Designing a minibinder for a Kutzneria sugar phosphate isomerase/epimerase

How does a small protein grip a surface where helical tryptophans lie beside loops full of charges and backbone polar groups? Covering aromatic rings is generally favorable, but a polar group stripped of water needs a new partner. That is the problem at this site on a sugar phosphate isomerase/epimerase from Kutzneria. All structures and outcomes here are predictions, and none comes from measurement.

Target sequence: MRLSVITDEIAPDLDTALRECEGLGLTAVELRSVGGRNVVHHEPQRLREIRAALRAGGFDCPVVDTPFLKATKAVWEHLDRGMEIADMVGAKAVRVFSGLRVDDRDWYLPWLADVLSAAANQVRAAGFRLLLEIDENCMVATVAEADELLGTMAPGLVGVVWDPANEARFRDSEPDRVDGGKIADAVRHVHVKDYARGEGWVRPGEGIVGWDGQLRSLAAAGYEEYLSIETHHADPVGGTVQATRDSVTALRRIAGESGISLL

Starting minibinder, 84 residues: MSERLRRPQRLFDKVEEAIREGDAERLERLAEEHPEVKSIIRQMAEALRKSEDPEATAKKLLNKFVIPPDPESEEEREILREEE

Co-folded model of the target and the binder:
Amino acid sequence: MRLSVITDEIAPDLDTALRECEGLGLTAVELRSVGGRNVVHHEPQRLREIRAALRAGGFDCPVVDTPFLKATKAVWEHLDRGMEIADMVGAKAVRVFSGLRVDDRDWYLPWLADVLSAAANQVRAAGFRLLLEIDENCMVATVAEADELLGTMAPGLVGVVWDPANEARFRDSEPDRVDGGKIADAVRHVHVKDYARGEGWVRPGEGIVGWDGQLRSLAAAGYEEYLSIETHHADPVGGTVQATRDSVTALRRIAGESGISLL
Amino acid sequence: MSERLRRPQRLFDKVEEAIREGDAERLERLAEEHPEVKSIIRQMAEALRKSEDPEATAKKLLNKFVIPPDPESEEEREILREEE
């Protein structure tokens, strides 16, 4: 498996974030926000500067994070912009959400399936993959919900960003594992953080996710792609920079103890 | 795009318009008419009623519930960051 970090979890300033990634021995990053704005809102000149910074540091960017379906409306321009950025930085995938949770799931899910299918076909036609993130605020907050929704769609059309801490927060309990099922074949990217009841977001190993079990489960399913750090917290002394350093260190230790090779 | 693809979008277009107008009463009517999304619309209406700064509150509500944020100024970025 390969290690990356979402740069805005370190700092809004990209050069600062990339310097920290270099110091951590990372060769890949994930783009979401730069300078406090999602990348889909940046001007073409700024996107060329982002590309130049990644190239100068020798960083791969496997996934670009769009806000498509983060809320209730589909903003198709955000998807188009995400594909432009993916092309510029050499990414193979764009991440989307599954819409904000509503009271009547049966009313919203058929619309959501149609929108995600249309988006996935458009993204594939452009040479990329659409990845749906499992998120505690959205219609797909668990592995079970992802399996249900994808089961209504063409096989292999929509990939998944597995975020077990998001499921843990949504259920307030240990998340499911992605071993052996249809959903295991759909997992193309993994976000890494942890959740502790009564505390919120914590570094890997300090919450209820059970990262040793998650990593072994992913390995058994043949997962060889990225583990991307998404801290969502700050250290009381060292802030977001220290929180990222600690999370990378913790994940490397857990992977080593689990017999998982990190590149 | 099929009628099925448009129906939820048209409802959220009306919600967006009511938020932009600061019209908490219209949001309450939409909530009563649409049990499928009642709880989230009522949260928006309540936030507008309690607001001391309706314009800033409307931007926050759009960004949280309807359309992901594009803050255009440093002041807007600070407002959104502090509300999270």

Each candidate carries two mutations and is compared with the parent sequence, the best design so far. Mutated residues always belong to the binder, and the partners they touch belong to the target.

1. Are Phe12Arg and Pro35Asn tolerated without loss of predicted affinity? Phe12, in the binder's first helix, lies against target Thr72, Lys73 and Trp107, while loop residue Pro35 only grazes Asp103. No, much predicted affinity is lost, and the starting design stays. No reliable bound arrangement emerges. A likely difficulty is that arginine replaces a nonpolar ring with a positive charge beside target Lys73, although losing the proline may also loosen its loop.

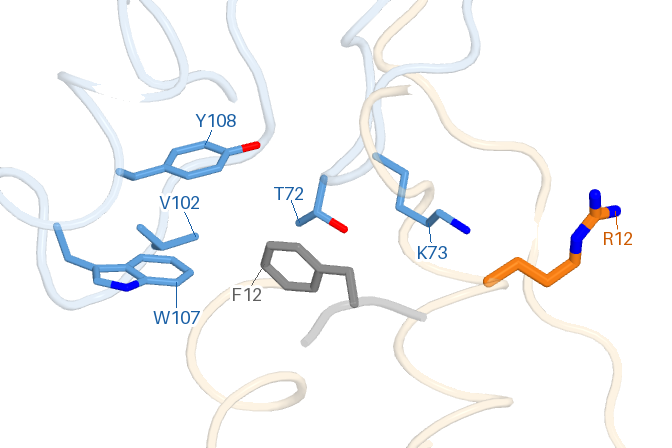
Phe12Arg is overlaid on the parent's pose, with the old side chain gray, the new one orange, and target Thr72, Lys73, Val102, Trp107 and Tyr108 blue. In every panel, a dashed line is a polar contact in that particular model; some don't hold up in repeat predictions, and the text doesn't count them.

2. Loop residue Glu36 contacts target Asp104 and Trp107 and makes backbone hydrogen bonds with Asp103 and Asp104. Phe65, in the fourth helix, touches target Leu100 and bonds through its backbone to Thr72. Are Glu36Gln and Phe65Tyr deleterious to binding? No, they are predicted to be advantageous, and this candidate becomes the parent sequence. Both positions keep their contacts, while binder Val66 gains a backbone bond to target Thr72 and binder Ile67 meets Val75. Removing a negative charge beside two aspartates may help, though the tyrosine could also contribute.

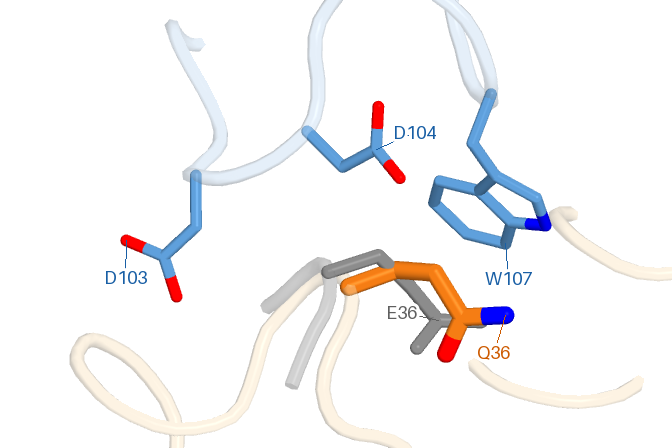
Glu36Gln is shown with target Asp103, Asp104 and Trp107.

3. Gain, loss or no change from Leu5Phe and Tyr65Phe? Leu5, in the first helix, touches target Pro110 and bonds through its backbone to Trp111, while Tyr65 engages Thr72 and Leu100. A large predicted loss. Phe65 keeps the same contacts, but Phe5 rests on target Asp114, the binder shifts, and its Gln9 leaves Lys73 and Ala74. The bulkier ring at position 5 may displace the helix, though undoing the tyrosine could also cost something.

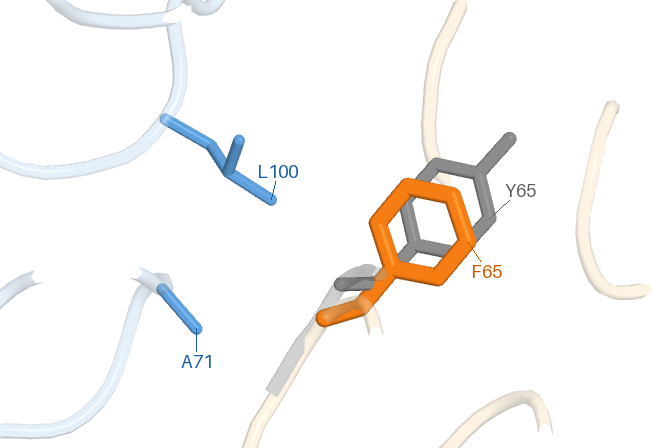
Tyr65Phe is shown with target Ala71 and Leu100.

4. Arg7, in the first helix, has no lasting target contact, and loop residue Pro69 only brushes His41. Should a candidate with Arg7Glu and Pro69Glu bind worse than the parent sequence? No, it is predicted to bind better, and both mutations carry forward. Glu7 now lies against target Trp107, Glu69 remains marginal, and binder Asp70 adds contacts with target Arg37 and Asn38. Better coverage of the tryptophan, a more adaptable loop, or both may account for the gain.

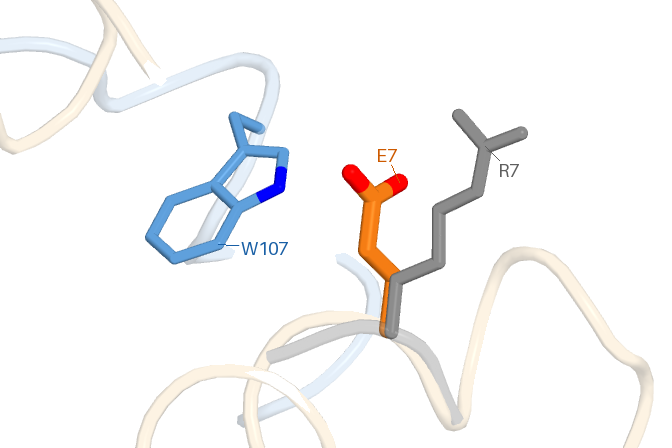
Arg7Glu is shown with target Trp107.

5. Can the binder take Arg4Leu and Tyr65Trp without losing affinity? Arg4, in the first helix, skims target Asp106 and Pro110, while Tyr65 engages Thr72 and Leu100. No, predicted affinity falls steeply. Trp65 preserves those contacts, and Leu4 touches target Asp114 and makes a backbone bond to Trp111. The contacts do not explain this loss.

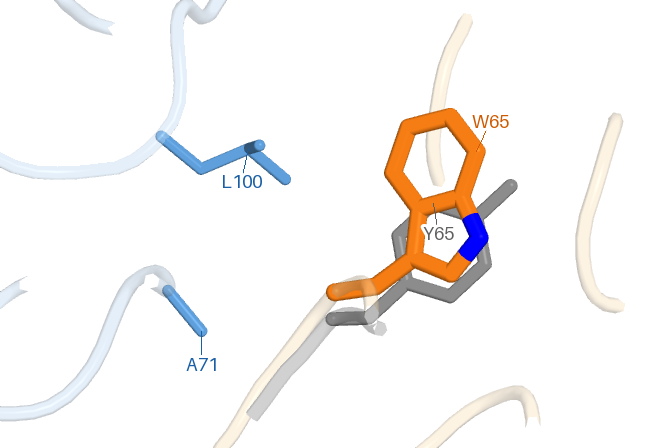
Tyr65Trp is shown with target Ala71 and Leu100.

6. Leu11, in the first helix, rests on target Trp107, and loop residue Ile67 touches Lys73 and Val75. Are Leu11Ser and Ile67Leu deleterious? Yes, strongly so in the prediction. Ser11 hardly reaches the tryptophan, Leu67 keeps only Val75, and binder Phe12 loses target Lys73 and Trp107 as the pose changes. Serine is probably too small and polar to replace leucine against the ring.

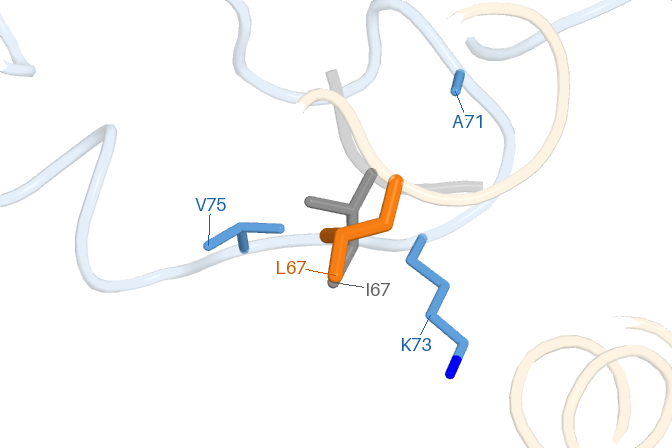
Ile67Leu is shown with target Ala71, Lys73 and Val75.

7. Gln9, in the first helix, contacts target Lys73 and Trp111 and hydrogen-bonds to the Ala74 backbone, while Glu69 grazes His41. Do Gln9Ala and Glu69Asp bring a gain, a loss or no change? A loss in predicted binding. Asp69 remains peripheral, Ala9 has no stable partner, and the binder moves. Alanine lacks glutamine's reach and amide, which may help position the helix.

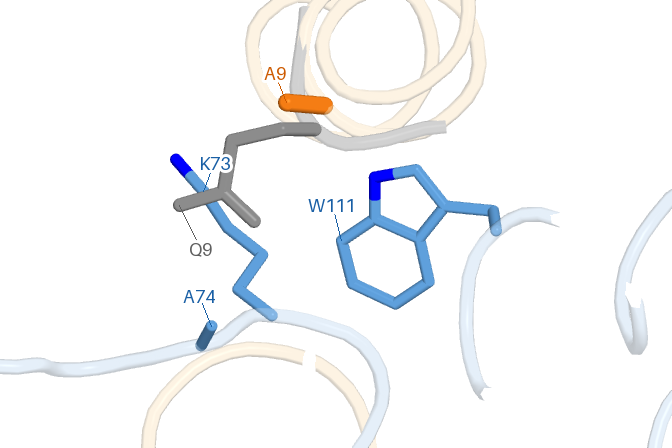
Gln9Ala is shown with target Lys73, Ala74 and Trp111.

8. Should Leu5Lys with Pro8Asp bind worse than the parent sequence? Leu5 engages target Pro110, Trp111 and Asp114, and Pro8, a helical turn along, nestles among Trp107, Tyr108 and Trp111. Yes, predicted binding is far worse. The candidate cannot be placed with confidence, so its contacts are unknown. Burying two charged side chains on this largely nonpolar patch is probably costly.

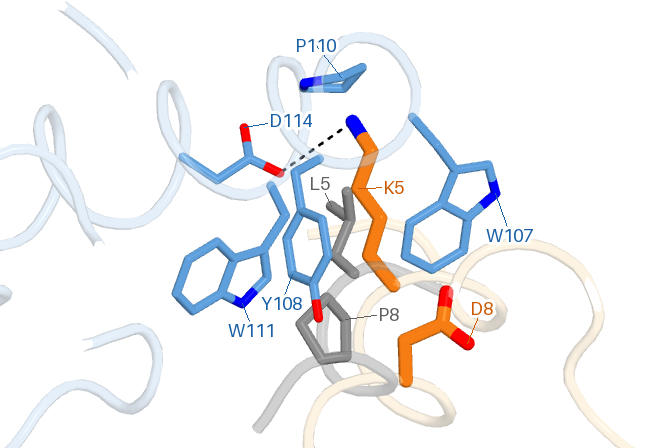
Leu5Lys and Pro8Asp are shown with target Trp107, Tyr108, Pro110, Trp111 and Asp114.

9. Are Leu5His and Gln9Glu tolerated, given that Leu5 lies against target Pro110 and Asp114, and Gln9 bonds to the Ala74 backbone? No, computed affinity drops sharply, and no dependable pose is found. Histidine is more polar than leucine, and charged glutamate cannot donate a hydrogen bond as glutamine does. Either difference could unsettle the first helix.

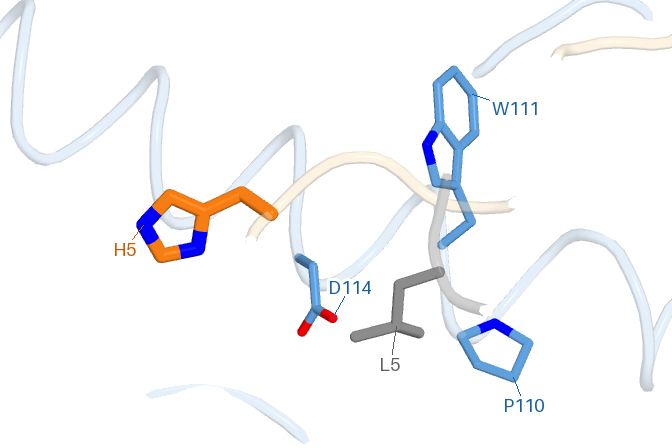
Leu5His is overlaid on the parent's pose beside target Pro110, Trp111 and Asp114.

10. Phe12 spans target Thr72, Lys73 and Trp107, while the binder's loop residue Pro68 meets target Pro67 and Lys70. Do Phe12Met and Pro68Leu harm binding? Yes, they are predicted to weaken it. Met12 keeps Thr72 and Lys73 but misses Trp107. Leu68 retains its partners and adds a backbone bond to target His78, yet binder Asp70 loses contacts with target Arg37 and Asn38. Giving up phenylalanine's flat ring or proline's rigidity may outweigh the new bond.

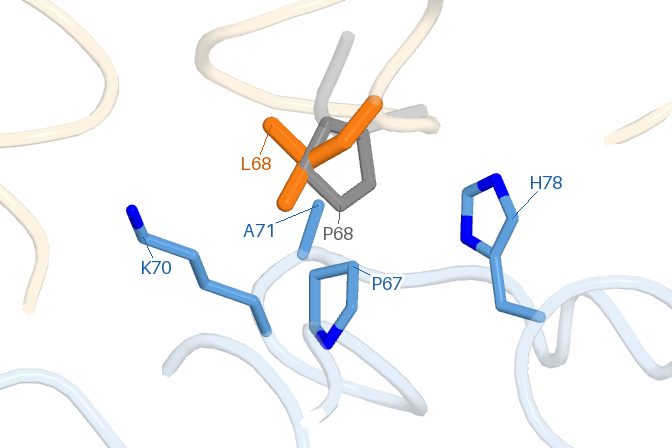
Pro68Leu is shown with target Pro67, Lys70, Ala71 and His78.

11. Ile40, in the third helix, lightly touches target Val102, and Tyr65 engages Thr72 and Leu100. Gain, loss or no change from Ile40Trp and Tyr65Trp? A large loss in modelled binding. Trp40 reaches target Thr72 and bonds through its backbone to Asp103, while Trp65 keeps the existing interactions, so the contacts offer no clear cause. Both candidates with Trp65 fare badly, hinting at excess bulk, but neither tests it alone.

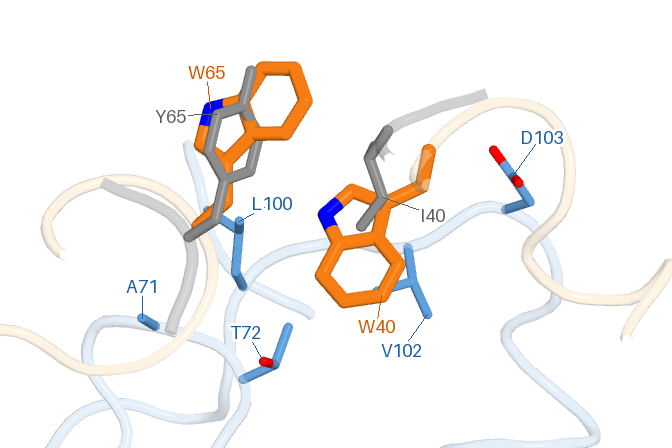
Ile40Trp and Tyr65Trp are shown with target Ala71, Thr72, Leu100, Val102 and Asp103.

12. Gln9 and the fourth helix's Val66 both touch target Lys73, and Val66 also pairs with its backbone. Should we expect weaker binding from Gln9Ile and Val66Gln? Yes, it is predicted to be far weaker. No convincing complex forms. Isoleucine cannot supply glutamine's hydrogen bond to target Ala74, and a longer, polar residue at 66 may fit poorly against the target loop.

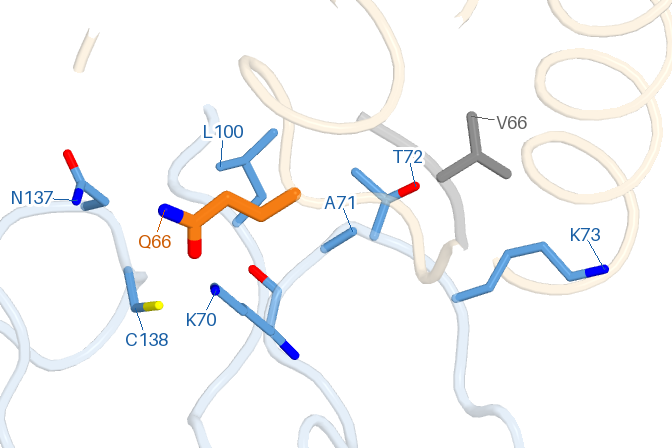
Val66Gln is overlaid on the parent's pose near target residues including Lys70, Ala71, Thr72 and Lys73.

13. Does affinity survive Glu7Pro and Gln36Phe? Both original residues lie against target Trp107, and Gln36 also touches Asp104. No, predicted affinity is greatly reduced, and the binder's placement is uncertain. A second proline next to binder Pro8 could distort the helix, while phenylalanine may suit the acidic target loop poorly.

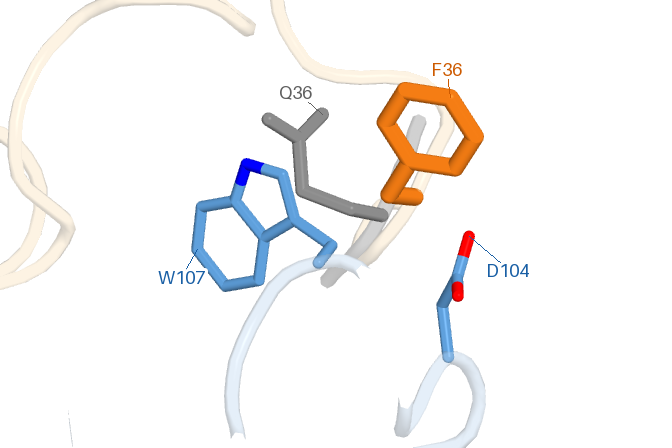
Gln36Phe is shown with target Asp104 and Trp107.

14. Are Glu7Asp and Gln9Ala deleterious, where Glu7 contacts target Trp107 and Gln9 engages Lys73, Ala74 and Trp111? Yes, predicted binding suffers severely. Both new residues merely skim Trp111, the pose shifts, and binder Leu5 loses its contact with target Pro110 and its bond to Trp111. The shorter side chains probably lack the reach to keep the helix seated.

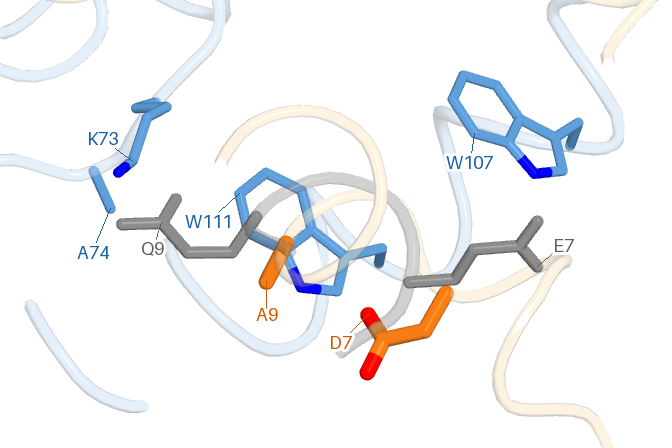
Glu7Asp and Gln9Ala are shown with target Lys73, Ala74, Trp107 and Trp111.

15. Pro8 sits among target Trp107, Tyr108 and Trp111, and Phe12 touches Thr72, Lys73 and Trp107. Is Pro8Asp with Phe12Trp a gain, a loss or neither? A large predicted loss. Asp8 hydrogen-bonds to Tyr108 and Trp111, but Trp12 misses Trp107 and the binder moves, costing its Leu5 and Gln9 some contacts. The new bonds may not repay the burial of a charge, which would also fit the earlier Asp8 candidate.

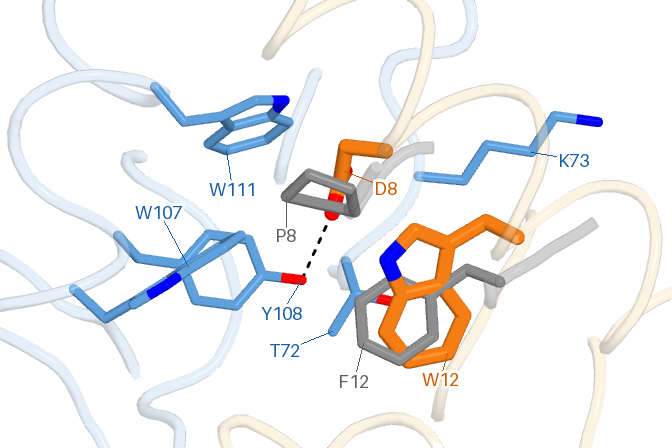
Pro8Asp and Phe12Trp are shown with target Thr72, Lys73, Trp107, Tyr108 and Trp111.

16. Asp13 and Glu16, in the first helix, both form salt bridges with target Lys73. Should Asp13Val with Glu16Asp bind worse than the parent sequence? Yes, far worse by prediction. Asp16 keeps its bridge, but Val13 scarcely meets the lysine, and in the shifted pose binder Asp70 loses contacts with target Arg37 and Asn38. Two acids of suitable reach may be needed to hold the binder in register.

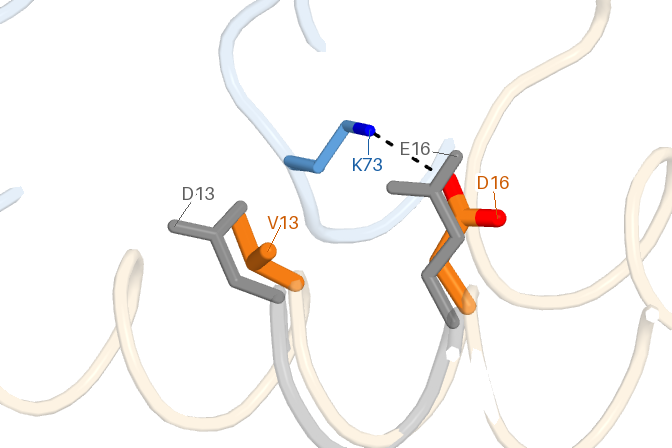
Asp13Val and Glu16Asp are shown with target Lys73.

17. The binder's loop residue Val37 contacts target Val102 and Trp107, while Lys64, in the fourth helix, brushes Ala71 and Leu100. Are Val37Ala and Lys64Val tolerated without loss of affinity? Yes, predicted affinity even improves, and both are kept. Ala37 touches only Val102, and Val64 remains marginal. Binder Phe12 trades target Trp107 for Val102, and binder Gln36 regains backbone bonds with Asp103 and Asp104. Alanine may let the loop settle closer, but those bonds also return in some rejected candidates, and Val64 may share the credit.

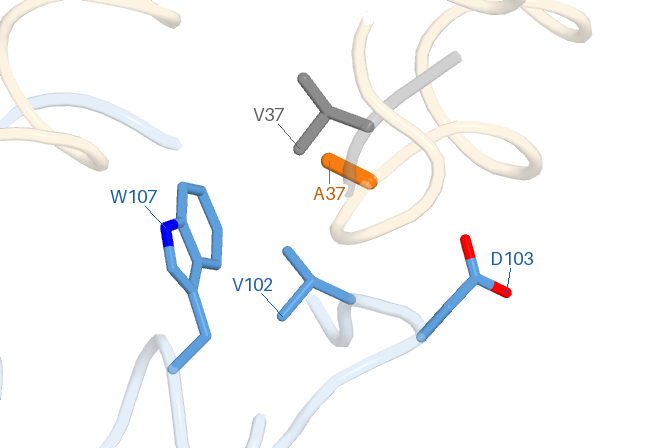
Val37Ala is shown with target Val102, Asp103 and Trp107.

This last candidate is the best overall, carrying Arg7Glu, Glu36Gln, Val37Ala, Lys64Val, Phe65Tyr and Pro69Glu. It is predicted to bind far better than the starting design, with a confidently modelled interface.

Final sequence: MSERLREPQRLFDKVEEAIREGDAERLERLAEEHPQAKSIIRQMAEALRKSEDPEATAKKLLNVYVIPEDPESEEEREILREEE

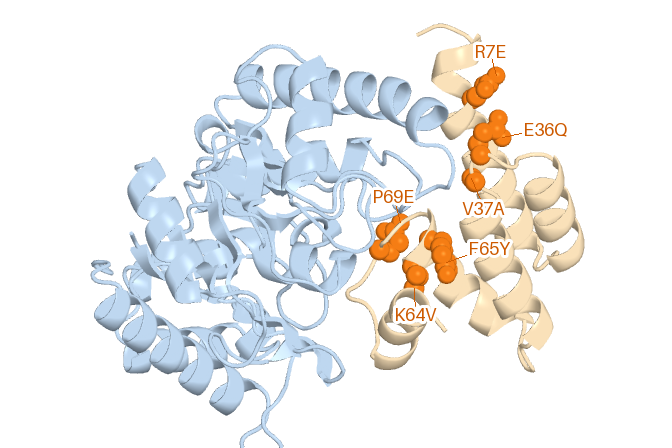
The final complex shows the target in pale blue, the binder in pale orange, and the side chains that differ from the start as orange spheres.

What does this target want from a binder? Because the mutations come in pairs, preferences at single positions remain inferences. Along the first helix, the predictions favor nonpolar Leu5, Pro8 and Leu11 around target Trp107 and Trp111, supported by the long polar side chains of Glu7 and Gln9. They also favor binder Phe12 against target Thr72 and Val102, and the binder acids Asp13 and Glu16 beside target Lys73.

Elsewhere, they favor neutral Gln36 and small Ala37 where the binder's backbone meets target Asp103 and Asp104, and Tyr65 against target Thr72 and Leu100, flanked by valines. The following binder loop does best with Pro68 and with acids: in the final model, Glu69, Asp70 and Glu72 pair with target His41, Arg37 and Lys70, respectively. The predictions argue against charges at binder positions 5, 8 and 12, shorter side chains at 7, 9 and 11, losing the acid at 13, and tryptophan at 12, 40 or 65.